User: What is the target, and where on it does the binder sit?

Model: It is a NIPSNAP family protein from an Alphaproteobacteria bacterium. The site covers a helical stretch, neighbouring strands and loops, and residues near both ends of the chain.

User: The binder is a nanobody, and these are the sequences.

Target: MLYELRTYNAAPGKIDALNARFRDHTCDLFAKHGIGVAGFWINRADPNQLIYICTFQDAAQMESAWATFRDDPDWQKAKGESERDGPLVSSIESVVMDPTDYSTMA

Starting nanobody: DVQLQESGGGLVQAGGSLRLSCAASGSDEPFFLMGWWRQAPGKEREFVARISASGSTKLADSVKGRFTISIDSAENTLALQMNRLKPEDTAVYYCFALGIGVYWGQGTQVTVSS

Predicted complex (target, then binder):
């Protein structure tokens, strides 16, 4: 199983709207496109950062899953509606990770 | 090794009701979402309904007011109550769960005759 650590830096004043989009739309679309999730966290030191870990079967499935997610009209509608007053996200960081043999989420 | 097993499908006349159930086994992992998608012959899968761990529900516009999704906490099973069924509801209904992985059931056939 392949893991991806994603850090979203919300645009100023937009962290609550970003969380609402994940809760109400993005997680539904993750399920649709075969994107598993290990959890969602707010960085305690910078509450403007939403941090989550996605899961995939392998690198090929990860590539395909993100491609179909990005092209999904349901996602495009949710993104457009939530961003009528500007983007919710200033930047996204991604680290693709393999589990160690002592990880409980192997 | 999470496994999802649907039950309750079958043949029903238009205007009738069915109740689908989905039982999860093989792991105690928590799920963020559980729900139902359906696929009619020759069509893409379409969303039907889902319920979150907090109890928040979402239903497709085509089934609002007719379908109800719930979790039976005593049985830890997902249920879909389908009322006032139409021929357009004819499909294979798939249970899904979102957690560490994305899990799908094998599907149960629902057929609504006119």
């Amino acid at each position: 199983m392949l893991y991806e650590l994603r850090t979203y830096n919300a645009a100023p004043g937009k962290i609550d709207a970003l969380n609402a989009r994940f809760r109400d739309h993005t997680c539904d679309l993750f399920a649709k496109h075969g994107i598993g999730v290990a959890g969602f966290w707010i960085n305690r030191a910078d509450p403007n950062q939403l941090i989550y870990i996605c899961t995939f079967q392998d690198a090929a499935q990860m590539e395909s899953a993100w491609a179909t997610f990005r092209d999904d009209p349901d996602w495009q509608k949710a993104k457009g509606e939530s961003e009528r007053d500007g983007p919710l996200v200033s930047s996204i960081e991604s680290v693709v990770m393999d589990p160690t043999d002592y990880s409980t989420m192997a | 090794d999470v496994q999802l097993q649907e039950s309750g499908g079958g043949l029903v006349q238009a205007g009738g009701s069915l109740r689908l159930s989905c039982a999860a086994s093989g792991s105690d992992e928590p799920f963020f979402l559980m729900g139902w998608w359906r696929q009619a012959p020759g069509k893409e899968r379409e969303f039907v309904a889902r319920i979150s761990a907090s109890g928040s529900t979402k239903l497709a516009d085509s089934v609002k007011g007719r379908f109800t999704i719930s979790i039976d906490s005593a049985e830890n099973t997902l249920a879909l109550q389908m009322n006032r069924l139409k021929p357009e509801d004819t499909a294979v209904y798939y249970c899904f769960a979102l957690g560490i992985g994305v899990y799908w059931g094998q599907g149960t056939q629902v057929t609504v005759s006119s």

How should I read the results?

Model: Every structure and binding outcome here is computed, not measured. Each edit changes the nanobody and is compared with the best design so far. Numbering is sequential along each chain, not by an antibody scheme.

User: Is it true that Phe96→Ile, in CDR3, would leave binding unaffected?

Model: No, predicted binding rises. Both side chains pack against target Ala31, so the contacts don't explain the gain, though the smaller, branched hydrophobe may fit more comfortably. Ile96 is carried forward.

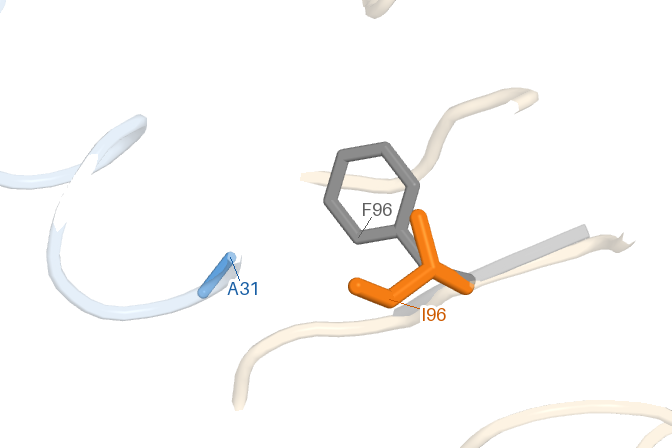
Phe96→Ile beside target Ala31, with the old side chain gray, the new one orange and target residues blue. The close-ups each come from a single predicted structure, whose polar contacts are dashed; a bond that most other predictions lack is treated as absent in the text.

User: How is binding affected by Arg50→Asn, in CDR2?

Model: Very negatively, in the prediction. Arg50 lies against target Asp28 and forms a salt bridge with it, whereas the short, neutral Asn offers only a hydrogen bond. Binder Phe47 now touches Asp28, and binder Phe32 loses target Phe40. Losing the charge pair probably matters, and Arg50 stays.

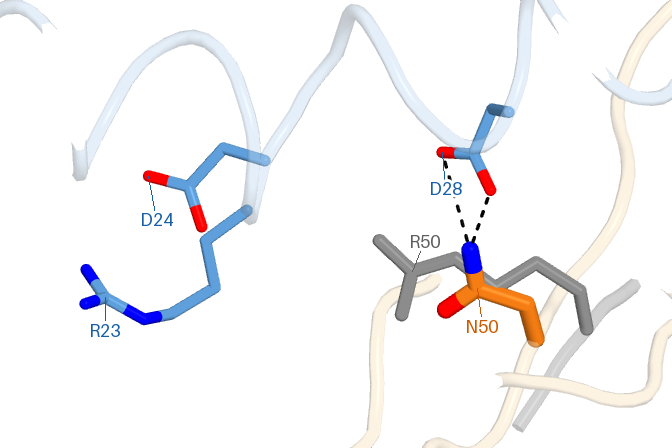
Arg50→Asn with target Arg23, Asp24 and Asp28.

User: Up, down or flat: what does Phe32→Ser, in CDR1, do to binding?

Model: About flat, as modelled. The Phe ring covers target Val37, Ala38, Gly39 and Phe40, while Ser only grazes Val37 and Phe40. That broad contact apparently adds little overall. With no clear gain, the edit is not kept.

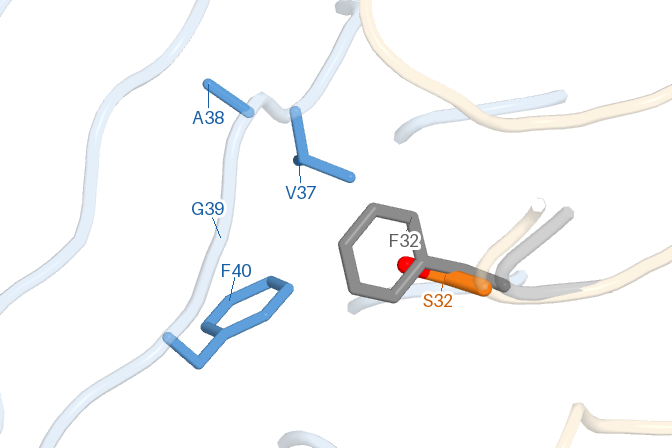
Phe32→Ser with target Val37, Ala38, Gly39 and Phe40.

User: Does Lys58→His/Val102→Tyr make the nanobody less effective at binding?

Model: Yes, it is predicted to be far less effective. Before, Lys58 in CDR2 pairs with target Asp28, and Val102 in CDR3 nestles against target Ala31, Gly34 and Ile35. The variant has no reliable pose, so its contacts are unknown. His is mostly uncharged and Tyr is much bulkier than Val, so either could be responsible. Both are discarded.

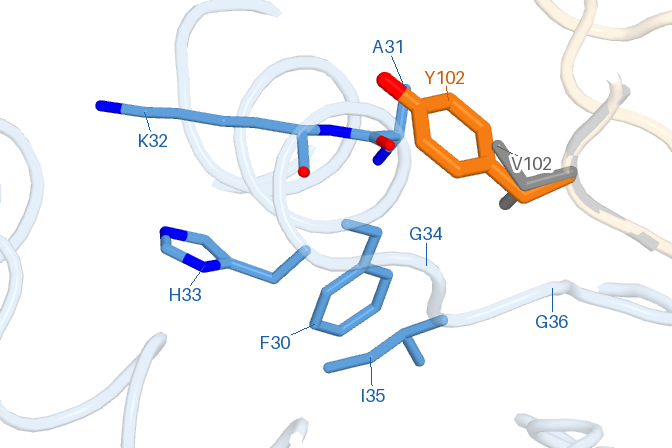
Val102→Tyr, with the variant laid onto the earlier design's pose, beside target Phe30 through Gly36.

User: With Gly99→Glu in CDR3, would you call the result a stronger or weaker binder?

Model: A much weaker one, by prediction. Either residue makes a backbone-to-backbone hydrogen bond with target Val37, so the contacts don't account for the drop. A long, charged side chain may be hard to accommodate so close to the target strand. Gly99 remains.

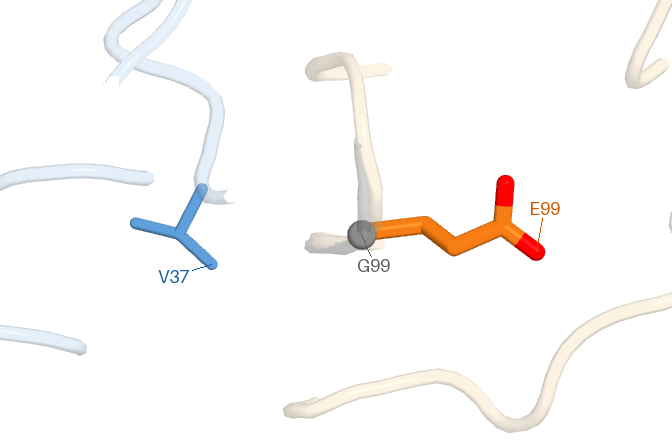
Gly99→Glu beside target Val37.

User: Does Lys58→Arg strengthen or weaken the complex?

Model: It weakens the modelled complex. Arg preserves the salt bridge to target Asp28, and binder Arg50 even adds a hydrogen bond to the backbone of target Arg23. Nothing there explains the loss, but positive charge alone seems insufficient at this position. Lys58 is retained.

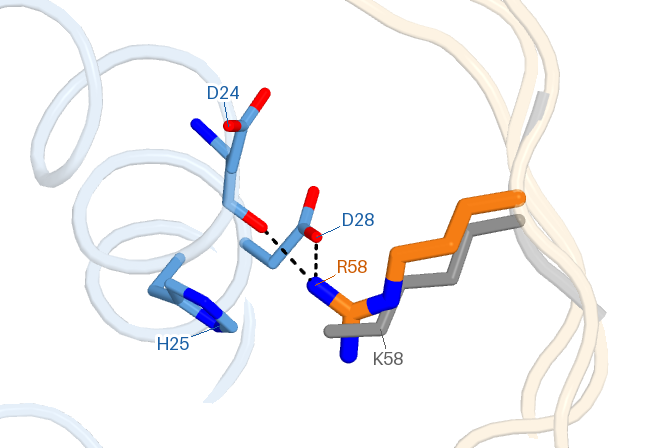
Lys58→Arg with target Asp24, His25 and Asp28.

User: Is it true that Leu33→Lys/Gly99→Phe would leave binding unchanged?

Model: No, expected binding falls sharply. Leu33 in CDR1 had rested on target Cys27, and Gly99 had bonded to the backbone of target Val37, but the variant cannot be placed with confidence. Charge at a hydrophobic contact could hurt, as could a large ring beside the strand. The two effects can't be separated, and neither edit is kept.

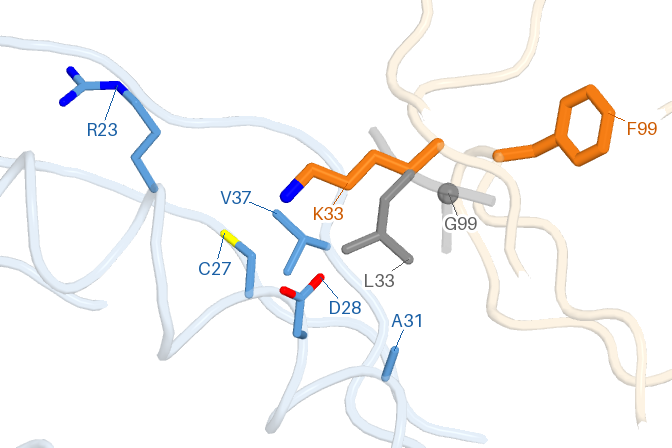
Leu33→Lys/Gly99→Phe with target Arg23, Cys27, Asp28, Ala31 and Val37.

User: How is binding affected by Leu98→Phe/Gly101→Arg, both in CDR3?

Model: The predicted effect is strongly negative. Leu98 sits against target Cys27, Ala31, Gly36 and Val37; Phe keeps these and adds Phe30. Gly101 only brushes target Gly36 and Thr55, while Arg reaches Met1. Elsewhere, binder Arg50 bonds to the target Arg23 backbone, but binder Phe32 loses target Phe40 and binder Val102 loses target Ile35. Added bulk may shift the loops, though neither edit is isolated. The pair is set aside.

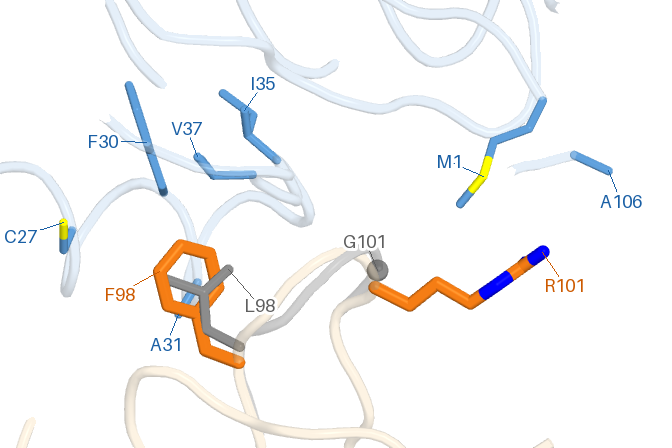
Leu98→Phe/Gly101→Arg with target Met1, Cys27, Phe30, Ala31, Ile35 and Val37.

User: Up, down or flat for Phe32→Leu/Leu98→Thr?

Model: Far down, as computed. Leu32 touches target Cys27 instead of the strand from Val37 to Phe40. Thr98 keeps only target Ala31 from Leu's hydrophobic patch, and binder Val102 loses its own contact with Ala31. Since position 32 tolerates Ser, the smaller, more polar Thr98 is the likelier cause, but that is an inference. Neither edit is adopted.

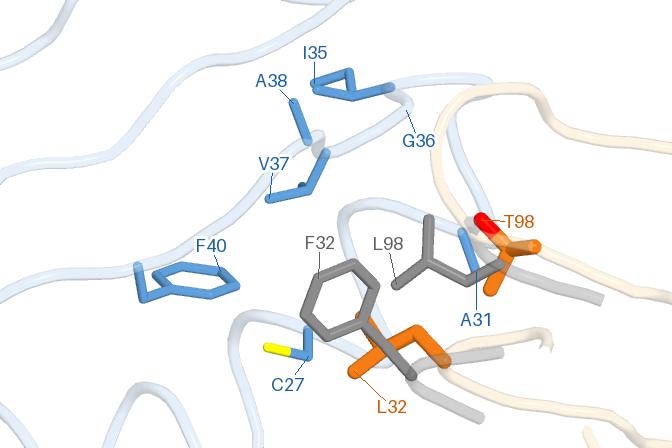
Phe32→Leu/Leu98→Thr with target Cys27, Ala31, Val37, Ala38 and Phe40.

User: Does Arg50→Ala/Val102→Thr render the binder less effective?

Model: Yes, much less effective in the model. Ala50 hardly reaches target Asp28, so that salt bridge is gone, while Thr102 keeps Val's contacts with target Ala31, Gly34 and Ile35. Binder Phe47, Lys58 and Trp104 pick up packing on the target helix, but binder Phe32 leaves target Phe40 and binder Ile100 loses its backbone bond to target Val37. The result echoes Arg50→Asn, though Thr's polarity may contribute too. Both are dropped.

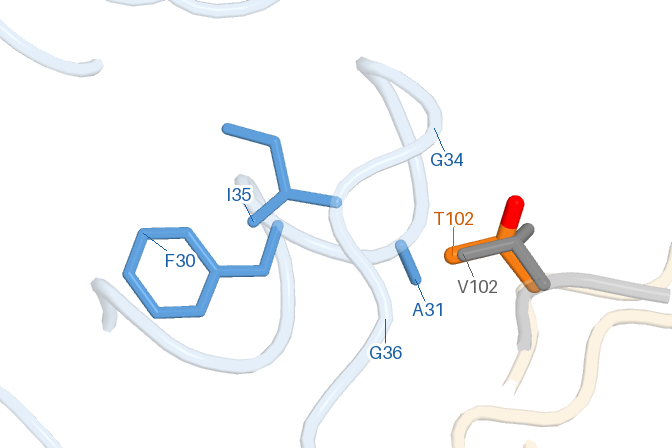
Val102→Thr with target Phe30, Ala31, Gly34, Ile35 and Gly36.

User: If Gly99→Ser were made, would the binder be stronger or weaker?

Model: Neither; predicted binding is comparable. The backbone hydrogen bond to target Val37 persists. Set beside the Glu result, this suggests room for a small, neutral side chain. Gly99 stays, since Ser brings no clear benefit.

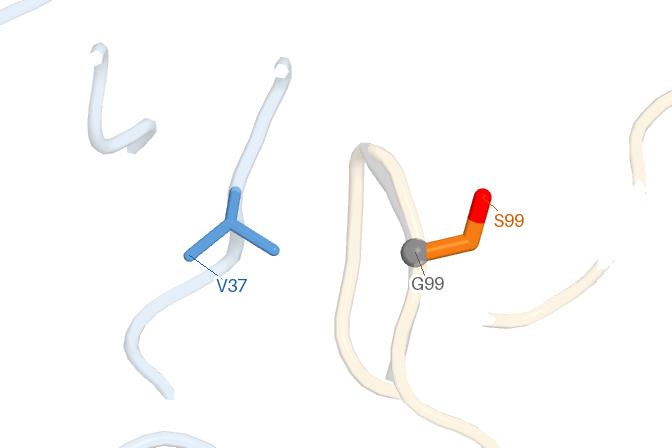
Gly99→Ser beside target Val37.

User: Does Ile100→Leu, in CDR3, strengthen or weaken the complex?

Model: It is predicted to strengthen it. Both residues pack against target Ala38, Thr55 and Met105 and make a backbone hydrogen bond to Thr55. Leu gives up the backbone bond to target Val37 but reaches Met1. Branching farther from the backbone may let it fill the space between the methionines better. Leu100 joins Ile96 in the best design so far.

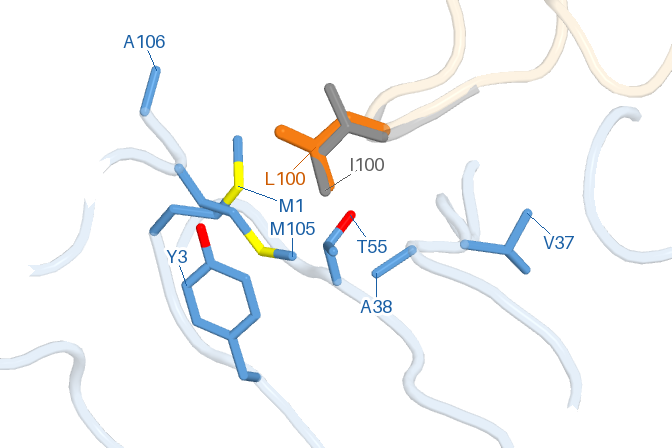
Ile100→Leu with target Met1, Tyr3, Val37, Ala38, Thr55 and Met105.

User: Is it true that Leu33→Phe/Arg50→Lys would have no effect on binding?

Model: No, modelled binding drops steeply. Phe33 keeps Leu's contacts with target Cys27 and Asp28 and adds Ala31. Lys50 keeps the Asp28 salt bridge, packs against that residue and bonds to the target Arg23 backbone. However, the binder's framework Trp37 moves from target Lys32 to Asp28, and binder Leu100 loses its packing on target Thr55. The nanobody may be sitting less well, with neither edit singled out. Both are left behind.

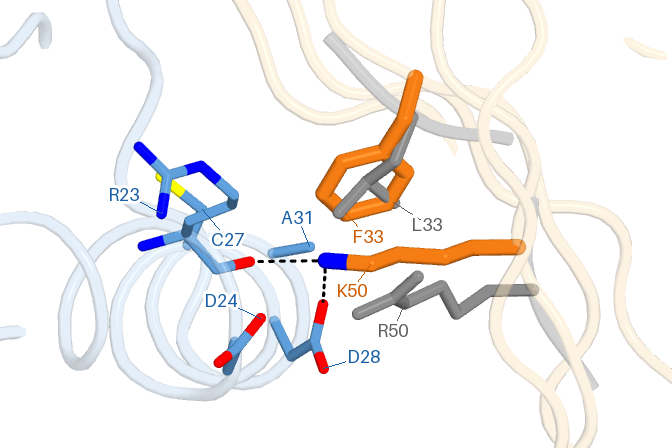
Leu33→Phe/Arg50→Lys with target Arg23, Asp24, Cys27, Asp28 and Ala31.

User: How is binding affected by Phe32→Val/Gly101→Arg?

Model: Positively, according to the prediction. Val32 trades the target strand from Val37 to Phe40 for Cys27, and Arg101 lays its long side chain against target Met1, which Gly does not reach. Either could supply the gain, and both are carried forward. Arg101 is tolerated here, which casts suspicion on Phe98 in their earlier pairing.

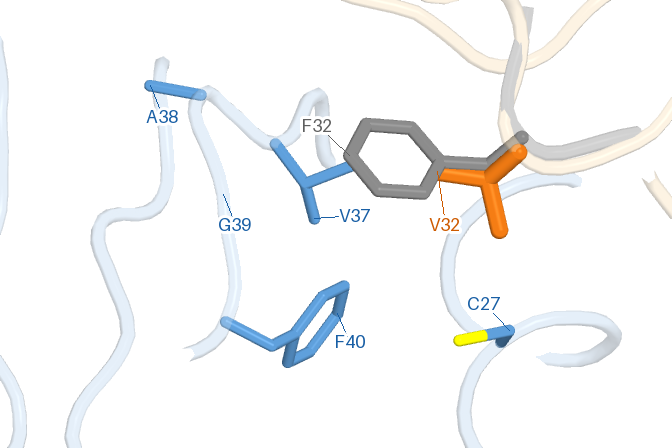
Phe32→Val/Gly101→Arg with target Cys27, Val37, Ala38, Gly39 and Phe40.

User: Up, down or flat with Ile96→Ser?

Model: Down, as predicted binding goes. Ile packs against target Ala31, whereas the small, polar Ser makes no lasting contact with the target. This position seems to need a hydrophobic side chain long enough to reach the helix. Ile96 stays.

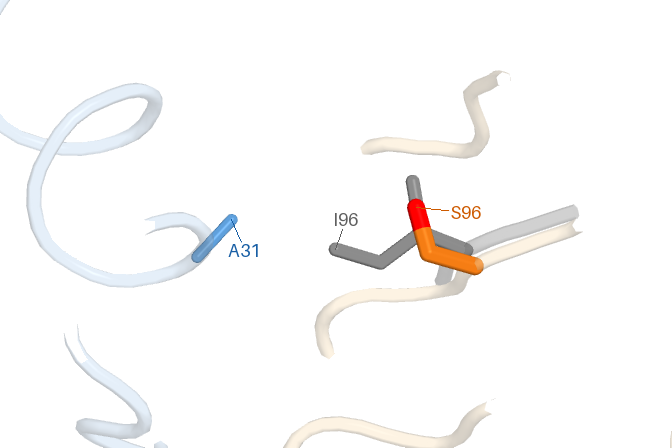
Ile96→Ser beside target Ala31.

User: Does Ile96→Gly/Leu100→Ser make the binder less effective?

Model: Yes, it is expected to be far less effective. Gly96 loses target Ala31. Ser100 keeps the backbone bond to target Thr55 and regains the one to Val37, but sheds Leu's packing against Met1, Ala38, Thr55 and Met105. Binder Trp37 also shifts from target Lys32 to Ala31. Hydrogen bonds apparently cannot replace the hydrophobic contact lost across the two positions. Neither edit is kept.

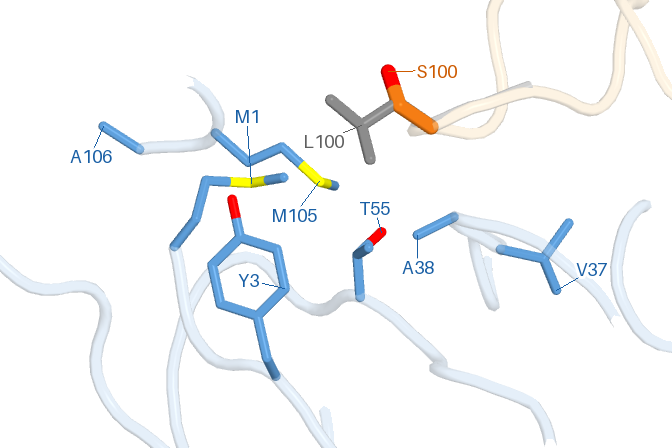
Leu100→Ser with target Met1, Tyr3, Val37, Ala38, Thr55 and Met105.

User: Which design is best overall?

Model: The one carrying Phe32→Val/Phe96→Ile/Ile100→Leu/Gly101→Arg. It is predicted to bind far better than the start, with a confidently modelled interface.

Final nanobody: DVQLQESGGGLVQAGGSLRLSCAASGSDEPFVLMGWWRQAPGKEREFVARISASGSTKLADSVKGRFTISIDSAENTLALQMNRLKPEDTAVYYCIALGLRVYWGQGTQVTVSS

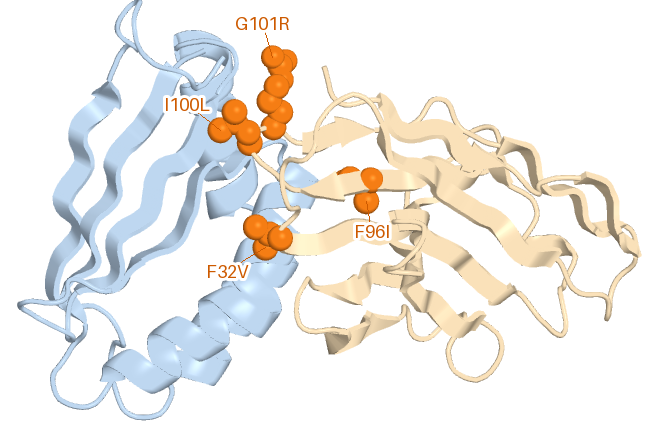
The final complex, with the target pale blue, the binder pale orange and side chains that differ from the start as orange spheres.

User: What does this target want from a binder?

Model: The predictions favor positive charge around target Asp28, specifically from binder Arg50 and Lys58. They also favor medium-sized aliphatic side chains along the target helix and adjoining loop: binder Leu33 on Cys27, Ile96 on Ala31, Leu98 on Cys27, Ala31 and Val37, and Val102 on Ala31, Gly34 and Ile35. Binder Trp37, never varied, rests on target Lys32.

At the target strand, they favor Gly or Ser at binder position 99, bonding to the Val37 backbone, and Leu at 100, packed among Met1, Ala38, Thr55 and Met105. Binder position 32 needs no aromatic ring, and Val32 is favored together with Arg101, which reaches target Met1.

They argue against removing Arg50's charge, swapping Lys58 for Arg, putting Glu at 99 or shrinking Ile96. Aromatic rings at binder positions 33, 98, 99 and 102, and small polar residues at 98, 100 and 102, also look unfavorable, though those appear only in paired edits.